Q: An arginine sits in a loop of the target, just past a strand bearing a phenylalanine and a leucine. The protein is an acetyltransferase from Micrococcales, possibly a single domain.

The target sequence: MEFPSQISIGNNVFLNRGTLLTARAPISVGDDCLIGPYSIVNSGDHSFDTLDTPIRKQKHKFSAISIGRDVWIGAHVTILRGVTIGDGAVIAAGSVVRDDVSPKTVVAGVPARPVKLRGE

The starting minibinder: MLDVLEIPERVPPPPDVPLSEFTERVRERLERRLEELSRETPYVFTPELEEYTENGVEEVAIGVRVNRKQ

Modelled complex:
């Protein structure tokens, strides 16, 4: 017996206080991830493509989020719809991730940008 | 069924309750809720709590370790 579920989590994943995963499209989190406090992973958005209609009446946009294995997401991070975070990536605290993150890459900022490779 | 997963915020103890006693109360309550969630999903959710003191303010920080059922 199976329930439909849009959140898929691997083994040994730590979710810290205040963290929220909201799946309007699938969200996957690989093994051994650490997600810091007050971080948000949200696979949906409101559209604001037109000016003639209030935003609350416009379409939603949904796109899957994929977080690889051995990813460290810092505190107060926002992961936006459609993002793929490669294995071993590090997301610095306070970042807003709107673009894909290559494996083993450390990103920071709003919007998040690569700052170095892990281990360097 | 698991379309939203939200981890609670940290919780301060009542002023007349030792931090360690309050932490155990929080753990017991959280364990019951997580057991219910585990029964409905392919996961085992384990609370991991940390007693936290900052500037004389005591709180219990809440985290959850997730593993798939064997």
């Amino acid at each position: 017996m199976e329930f439909p579920s849009q959140i898929s989590i691997g083994n040994n994943v730590f979710l810290n206080r205040g963290t929220l995963l909201t799946a309007r499209a699938p969200i996957s989190v690989g093994d051994d991830c650490l997600i810091g406090p007050y971080s948000i992973v949200n696979s949906g958005d409101h559209s604001f493509d037109t000016l003639d209609t209030p935003i609350r009446k416009q379409k939603h946009k949904f796109s899957a989020i994929s977080i690889g294995r051995d990813v460290w997401i810092g505190a107060h991070v926002t992961i936006l719809r459609g993002v793929t975070i490669g294995d071993g990536a590090v997301i610095a605290a306070g970042s807003v991730v709107r673009d894909d993150v290559s494996p083993k890459t450390v990103v920071a900022g709003v919007p998040a940008r690569p700052v170095k490779l892990r281990g360097e | 069924m698991l379309d939203v997963l939200e981890i609670p915020e940290r919780v301060p103890p009542p002023p007349d309750v030792p931090l360690s006693e309050f932490t155990e109360r929080v753990r017991e309550r959280l364990e019951r809720r997580l057991e219910e969630l585990s029964r409905e999903t392919p996961y085992v959710f384990t609370p991991e709590l940390e007693e936290y003191t900052e500037n004389g303010v005591e709180e219990v920080a809440i985290g959850v370790r997730v593993n798939r059922k064997q």

How do they meet?

A: All structures and outcomes here are computed, with nothing measured. The binder pairs backbone to backbone with the target, its first strand running along target Gly18 to Leu21 and its third along target Asn12 to Arg17. Each round swaps binder residues in the reference, the best design so far.

Q: True or false: serine in place of Val4, with leucine in place of Ile7, boosts predicted affinity.

A: False; it falls. Ile7 packs against target Leu15, Asn16 and Arg17 and makes backbone hydrogen bonds to target Gly18 and Thr19. Leucine loses those bonds and the Arg17 contact, while position 4 only grazes the target either way. Isoleucine's branching may suit the strand better, though neither swap is isolated.

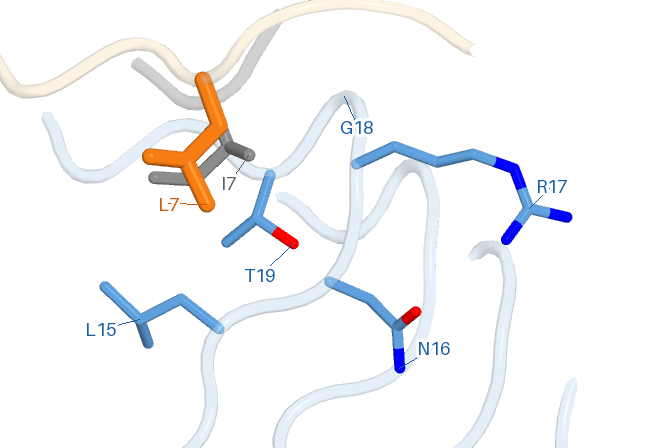
Leucine replacing Ile7 near target Leu15 to Thr19, with the old side chain gray, the new one orange and target residues blue. Throughout, dashed lines are the polar contacts of just the one model drawn; the text follows the consensus of the predictions, so the two can differ.

Q: Does lysine in place of Asp3 weaken or strengthen the modelled grip?

A: Neither, so the reference stands. This loop position loses its hydrogen bond to the backbone of target Gln6 and puts a like charge near target Arg24. New packing, including lysine against target Ala23, may compensate.

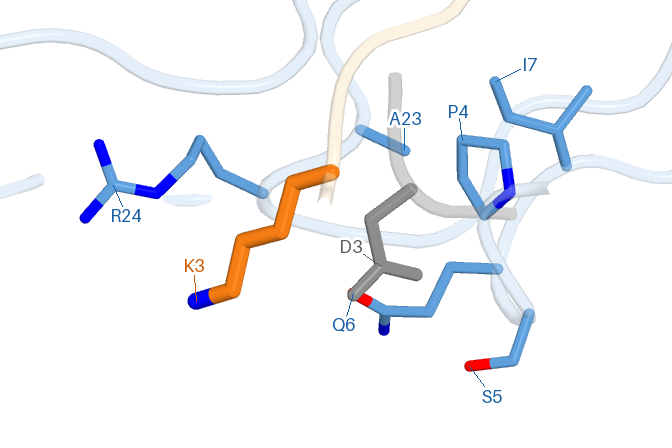
Lysine replacing Asp3 near target Gln6, Ala23 and Arg24.

Q: With glycine in place of Met1 and Val4, alanine in place of Val64 and isoleucine in place of Val66, is predicted binding better, worse or the same?

A: Far worse, with no reliable pose. Val64 pairs with target Leu15, and Val66 rests on target Ile9 and Leu15. Removing strand-favoring valines may loosen the pairing, but the blame cannot be assigned.

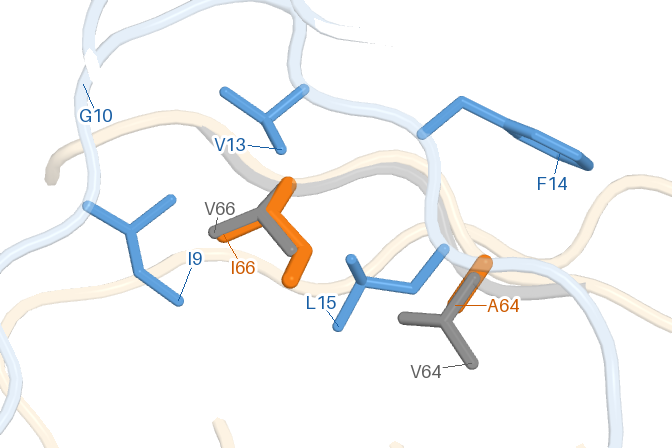
Isoleucine replacing Val66 and alanine replacing Val64 near target Ile9, Val13 and Leu15.

Q: Take lysine in place of Arg10, arginine in place of Tyr43 and Ile62, and threonine in place of Val66. Does that raise, lower or preserve computed binding?

A: It lowers it sharply, leaving no trustworthy complex. Tyr43 and Val66 both cover target Ile9, and Ile62 pairs with target Arg17. Polar replacements plausibly suit that greasy patch poorly, and the added charge may repel Arg17.

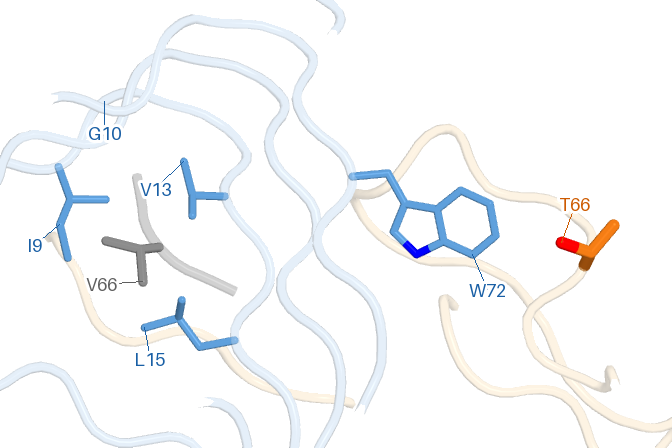
Threonine replacing Val66 near target Ile9 and Leu15, overlaid on the earlier pose.

Q: True or false: alanine in place of Leu5 boosts predicted affinity.

A: False; it plunges, and no convincing pose remains. From the first strand, Leu5 reaches target Leu15 and Leu21. A lone methyl group probably cannot fill that hydrophobic space.

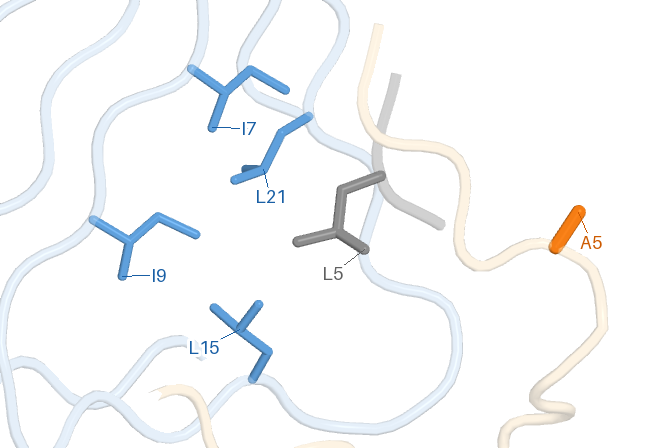
Alanine replacing Leu5 near target Leu15 and Leu21, overlaid on the earlier pose.

Q: Does glutamine in place of Glu48 weaken or strengthen the expected grip?

A: It is essentially unchanged, and the reference stays. Both side chains lie against target Phe14 from the second strand, so the charge seems dispensable. Binder Arg65 stops packing on target Asn12 at no evident cost.

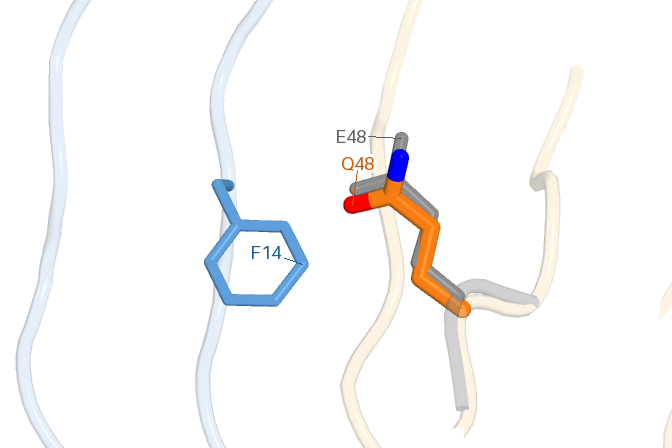
Glutamine replacing Glu48 beside target Phe14.

Q: How does the prediction compare with arginine in place of Leu5, aspartate in place of Glu40, and glycine in place of Ala61 and Asn67?

A: Far worse, without a credible pose. Arginine brings charge to the leucine patch, a likely problem. But Ala61's packing on target Arg17 and Asn67's bond to the target Asn12 backbone are also at stake; helical Glu40 hardly reaches the target.

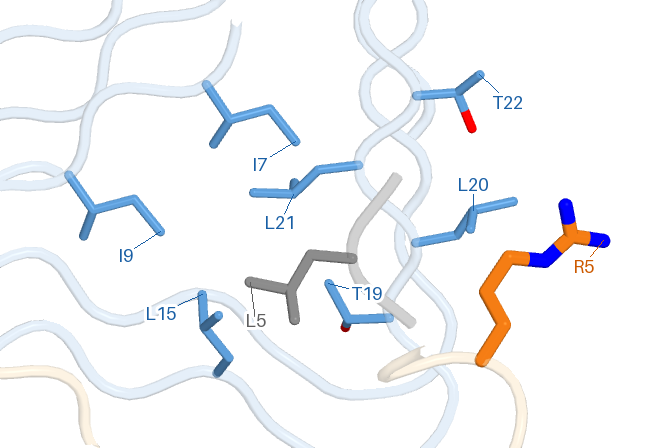
Arginine replacing Leu5 near target Leu15 and Leu21, overlaid on the earlier pose.

Q: Does tryptophan in place of Tyr43 raise, lower or preserve modelled binding?

A: It lowers it. Tyrosine hydrogen-bonds to the backbone of target Ile7 and Ile9. Tryptophan packs more widely, across target Ile7 to Ile9, but keeps only the Ile9 bond. The larger ring may fit this edge less well.

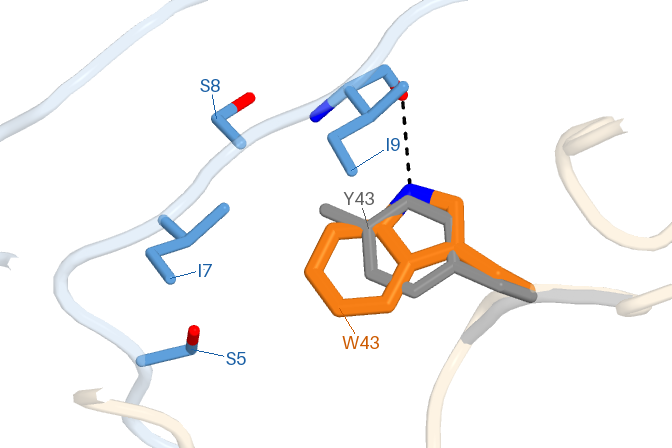
Tryptophan replacing Tyr43 beside target Ile7, Ser8 and Ile9.

Q: True or false: asparagine in place of Val64 boosts computed affinity.

A: False; it drops steeply, with no dependable pose. Val64 binds target Leu15 through its backbone, so the side chain probably matters by keeping the strand in shape, which asparagine does poorly.

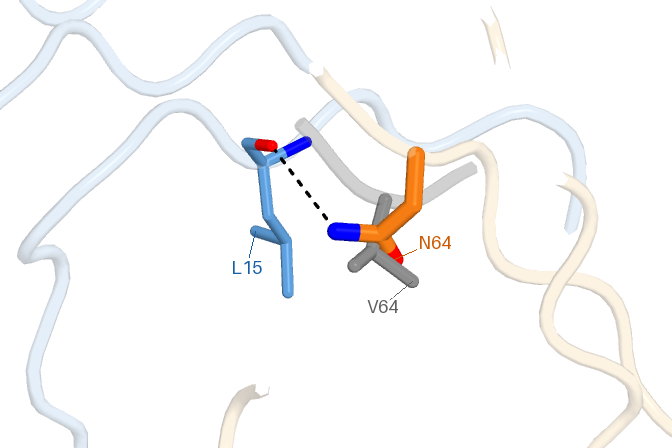
Asparagine replacing Val64 near target Leu15.

Q: Do isoleucine in place of Met1 and valine in place of Gly63 weaken or strengthen the predicted grip?

A: They weaken it. Position 1 stays marginal, while valine packs on target Phe14 and Asn16, which glycine only skims. Binder Arg65 loses packing on target Asn12. Crowding is possible, but these contacts do not settle the cause.

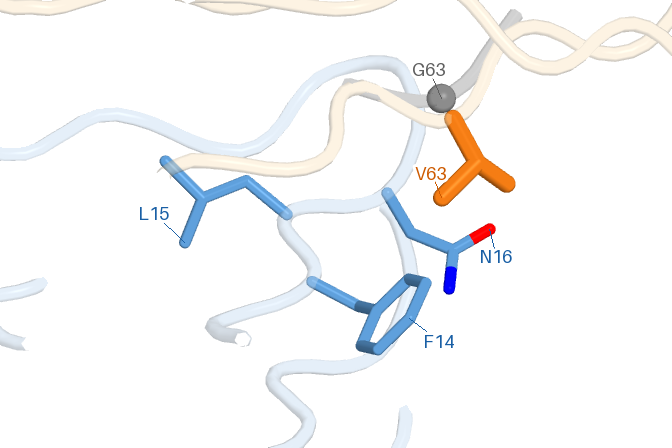
Valine replacing Gly63 near target Phe14, Leu15 and Asn16.

Q: Is glycine in place of Met1, alone, predicted to be better, worse or the same?

A: Better, and it becomes the reference. Methionine brushes target Pro4 and Ser5; glycine brushes target Phe3 and Ser5. That explains little, though a smaller, flexible tip may settle more easily beside this loop.

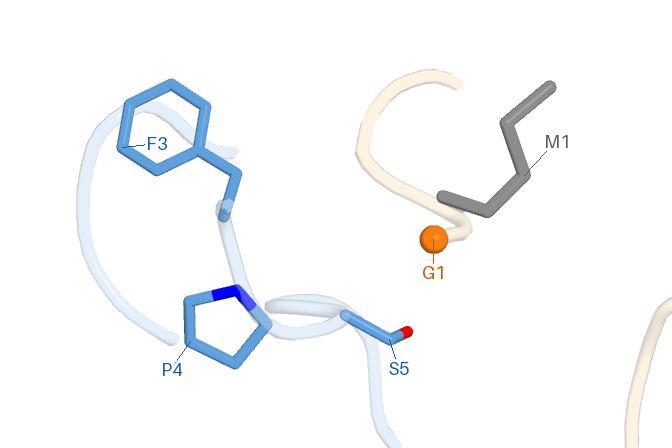
Glycine replacing Met1 near target Phe3, Pro4 and Ser5.

Q: What happens to computed binding with glutamine in place of Leu2, aspartate in place of Pro8, threonine in place of Ala61 and lysine in place of Val66?

A: It falls heavily, and no pose is convincing. Leu2 covers target Ile7, Pro8 pairs with target Gly18, and Ala61 meets target Arg17. Lysine at Val66's hydrophobic site is one suspect among several.

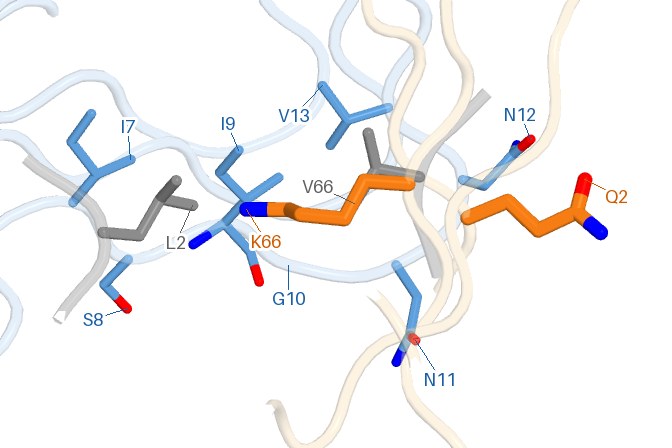
Lysine replacing Val66 and glutamine replacing Leu2 near target Ile7, Ile9 and Val13, overlaid on the earlier pose.

Q: True or false: methionine in place of Gly1, with histidine in place of Ile7, boosts predicted affinity.

A: False; it falls a long way and the binder shifts. Neither new residue holds a steady contact, binder Leu2 loses its backbone bonds, and binder Leu5 moves against target Trp72. Since methionine allows the original pose in the starting design, histidine is the likelier cause.

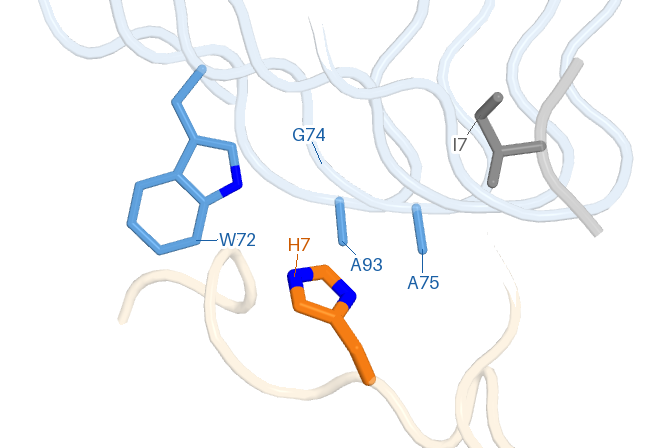
Histidine replacing Ile7 near target Trp72, Gly74 and Ala75, with the old binder overlaid on the new pose.

Q: Does aspartate in place of Glu48 weaken or strengthen the modelled grip?

A: It weakens it greatly. Aspartate still touches target Phe14, though binder Leu2 loses packing on target Ile7. The contacts hardly explain so large a drop. Given that glutamine is tolerated, length or strand preference may matter more than charge.

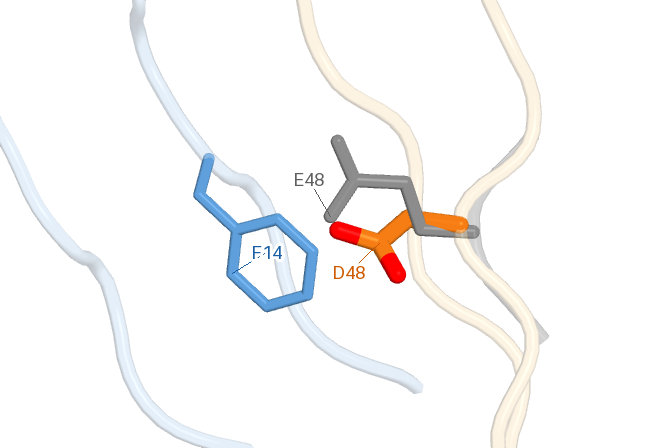
Aspartate replacing Glu48 beside target Phe14.

Q: Is isoleucine in place of Val4 expected to bind better, worse or the same?

A: Worse. Both merely graze target Ile7 and Leu20 to Thr22, so the extra carbon buys no packing. Binder Arg68 trades packing on target Gly10 for a hydrogen bond to target Ser8, leaving the decline unexplained.

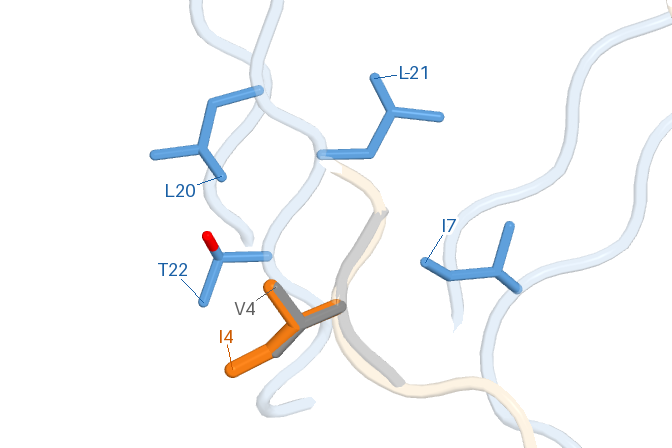
Isoleucine replacing Val4 near target Ile7, Leu20, Leu21 and Thr22.

Q: Do asparagine in place of Asp3 and arginine in place of Val4 raise, lower or preserve predicted binding?

A: They raise it, and both join the reference. Asparagine keeps aspartate's contacts with target Gln6 and Ala23. Arginine packs on target Leu20, perhaps through its long hydrocarbon stem, and binder Gly1 gains a backbone bond to target Phe3. The credit cannot be divided.

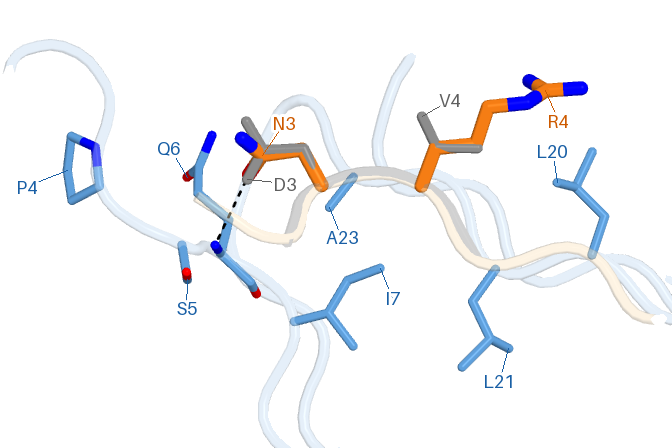
Asparagine replacing Asp3 and arginine replacing Val4 near target Gln6, Leu20 and Ala23.

Q: True or false: valine in place of Arg10, proline in place of Ile62, asparagine in place of Arg65 and tryptophan in place of Val66 boost computed affinity.

A: False; it collapses, with no reliable pose. Proline lacks the backbone hydrogen that Ile62 can offer in pairing with target Arg17. Arg65's hold on target Asn12 and Phe14 is also at risk, and tryptophan may overfill Val66's space. Any could contribute.

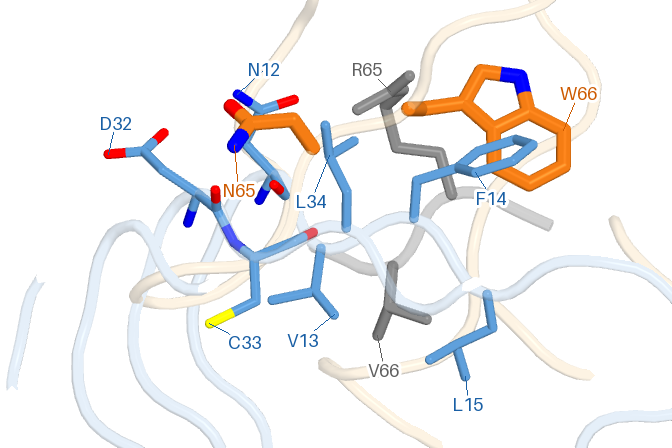
Tryptophan replacing Val66 and asparagine replacing Arg65 near target Asn12 to Leu15, overlaid on the earlier pose.

Q: Do phenylalanine in place of Leu2 and Leu5, glycine in place of Arg4 and serine in place of Ala61 weaken or strengthen the expected grip?

A: They weaken it. Binder Phe2 abandons target Ser5 to Ile7 for target Glu2, glycine gives up packing on target Leu20, and binder Asn3 releases target Gln6. Binder Phe5 keeps target Leu15 and serine hydrogen-bonds to target Arg17, but the lost pairing seemingly outweighs the gains.

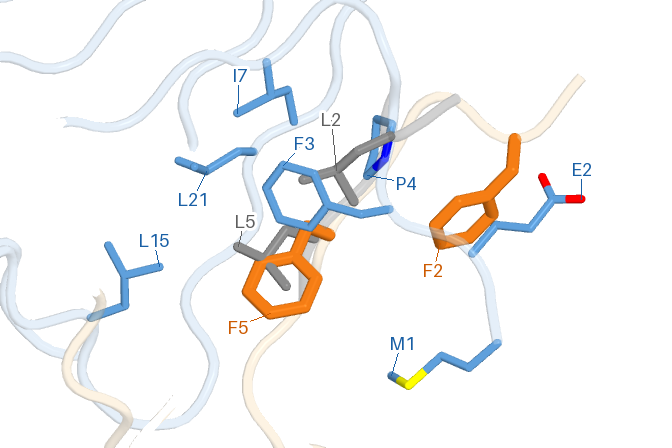
Phenylalanine replacing Leu5 and Leu2 near target Glu2, Phe3, Ile7 and Leu15.

Q: With proline in place of Glu9 and Arg10, glycine in place of Pro42 and leucine in place of Tyr52, is predicted binding better, worse or the same?

A: Better, so all are carried forward. Binder Pro10 keeps the packing on target Arg17 without arginine's like charge, and the prolines may stiffen the loop. The gain comes despite losing Glu9's hydrogen bond to target Tyr38 and binder Tyr43's to target Ile7. Positions 42 and 52 contact little or nothing, and no swap is isolated.

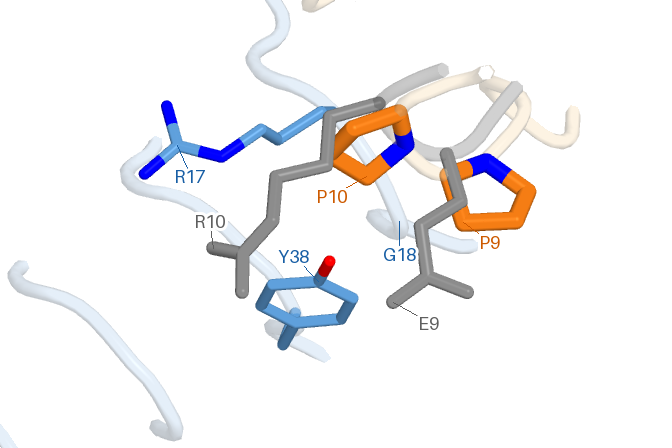
Prolines replacing Arg10 and Glu9 near target Arg17, Gly18 and Tyr38.

Q: Which design comes out best?

A: That one, predicted to bind far better than the start, with a confidently modelled interface. It carries Gly1, Asn3, Arg4, Pro9, Pro10, Gly42 and Leu52.

Its sequence: GLNRLEIPPPVPPPPDVPLSEFTERVRERLERRLEELSRETGYVFTPELEELTENGVEEVAIGVRVNRKQ

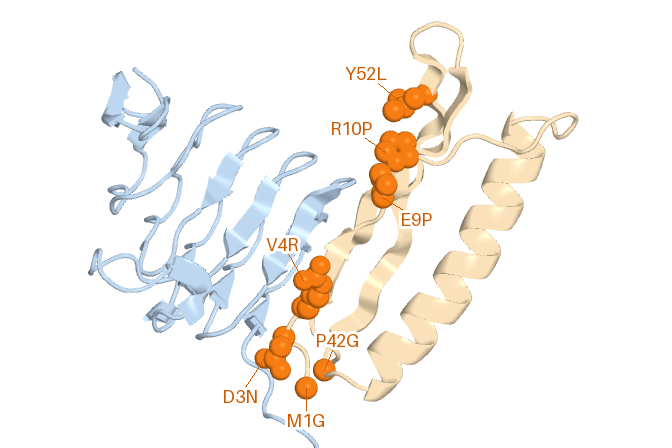
The final complex, target pale blue and binder pale orange, with side chains that differ from the start as orange spheres.

Q: What does this target want from a binder?

A: The predictions favor backbone pairing along both exposed edges, supported by well-fitted hydrophobic side chains. On the binder, that means Leu5 and Ile7 against target Leu15, Leu2 on target Ile7, strand-forming Val64, and Val66 and Tyr43 over target Ile9. Position 48 takes glutamate or glutamine beside target Phe14, and position 1 prefers glycine.

With less certainty, because they come from combined swaps, the predictions favor Asn3, a long side chain at 4 reaching target Leu20, and uncharged prolines near target Arg17. They disfavor alanine at 5, asparagine at 64, aspartate at 48, tryptophan at 43 and isoleucine at 4, and probably any charge in the hydrophobic patch or break in the paired strands.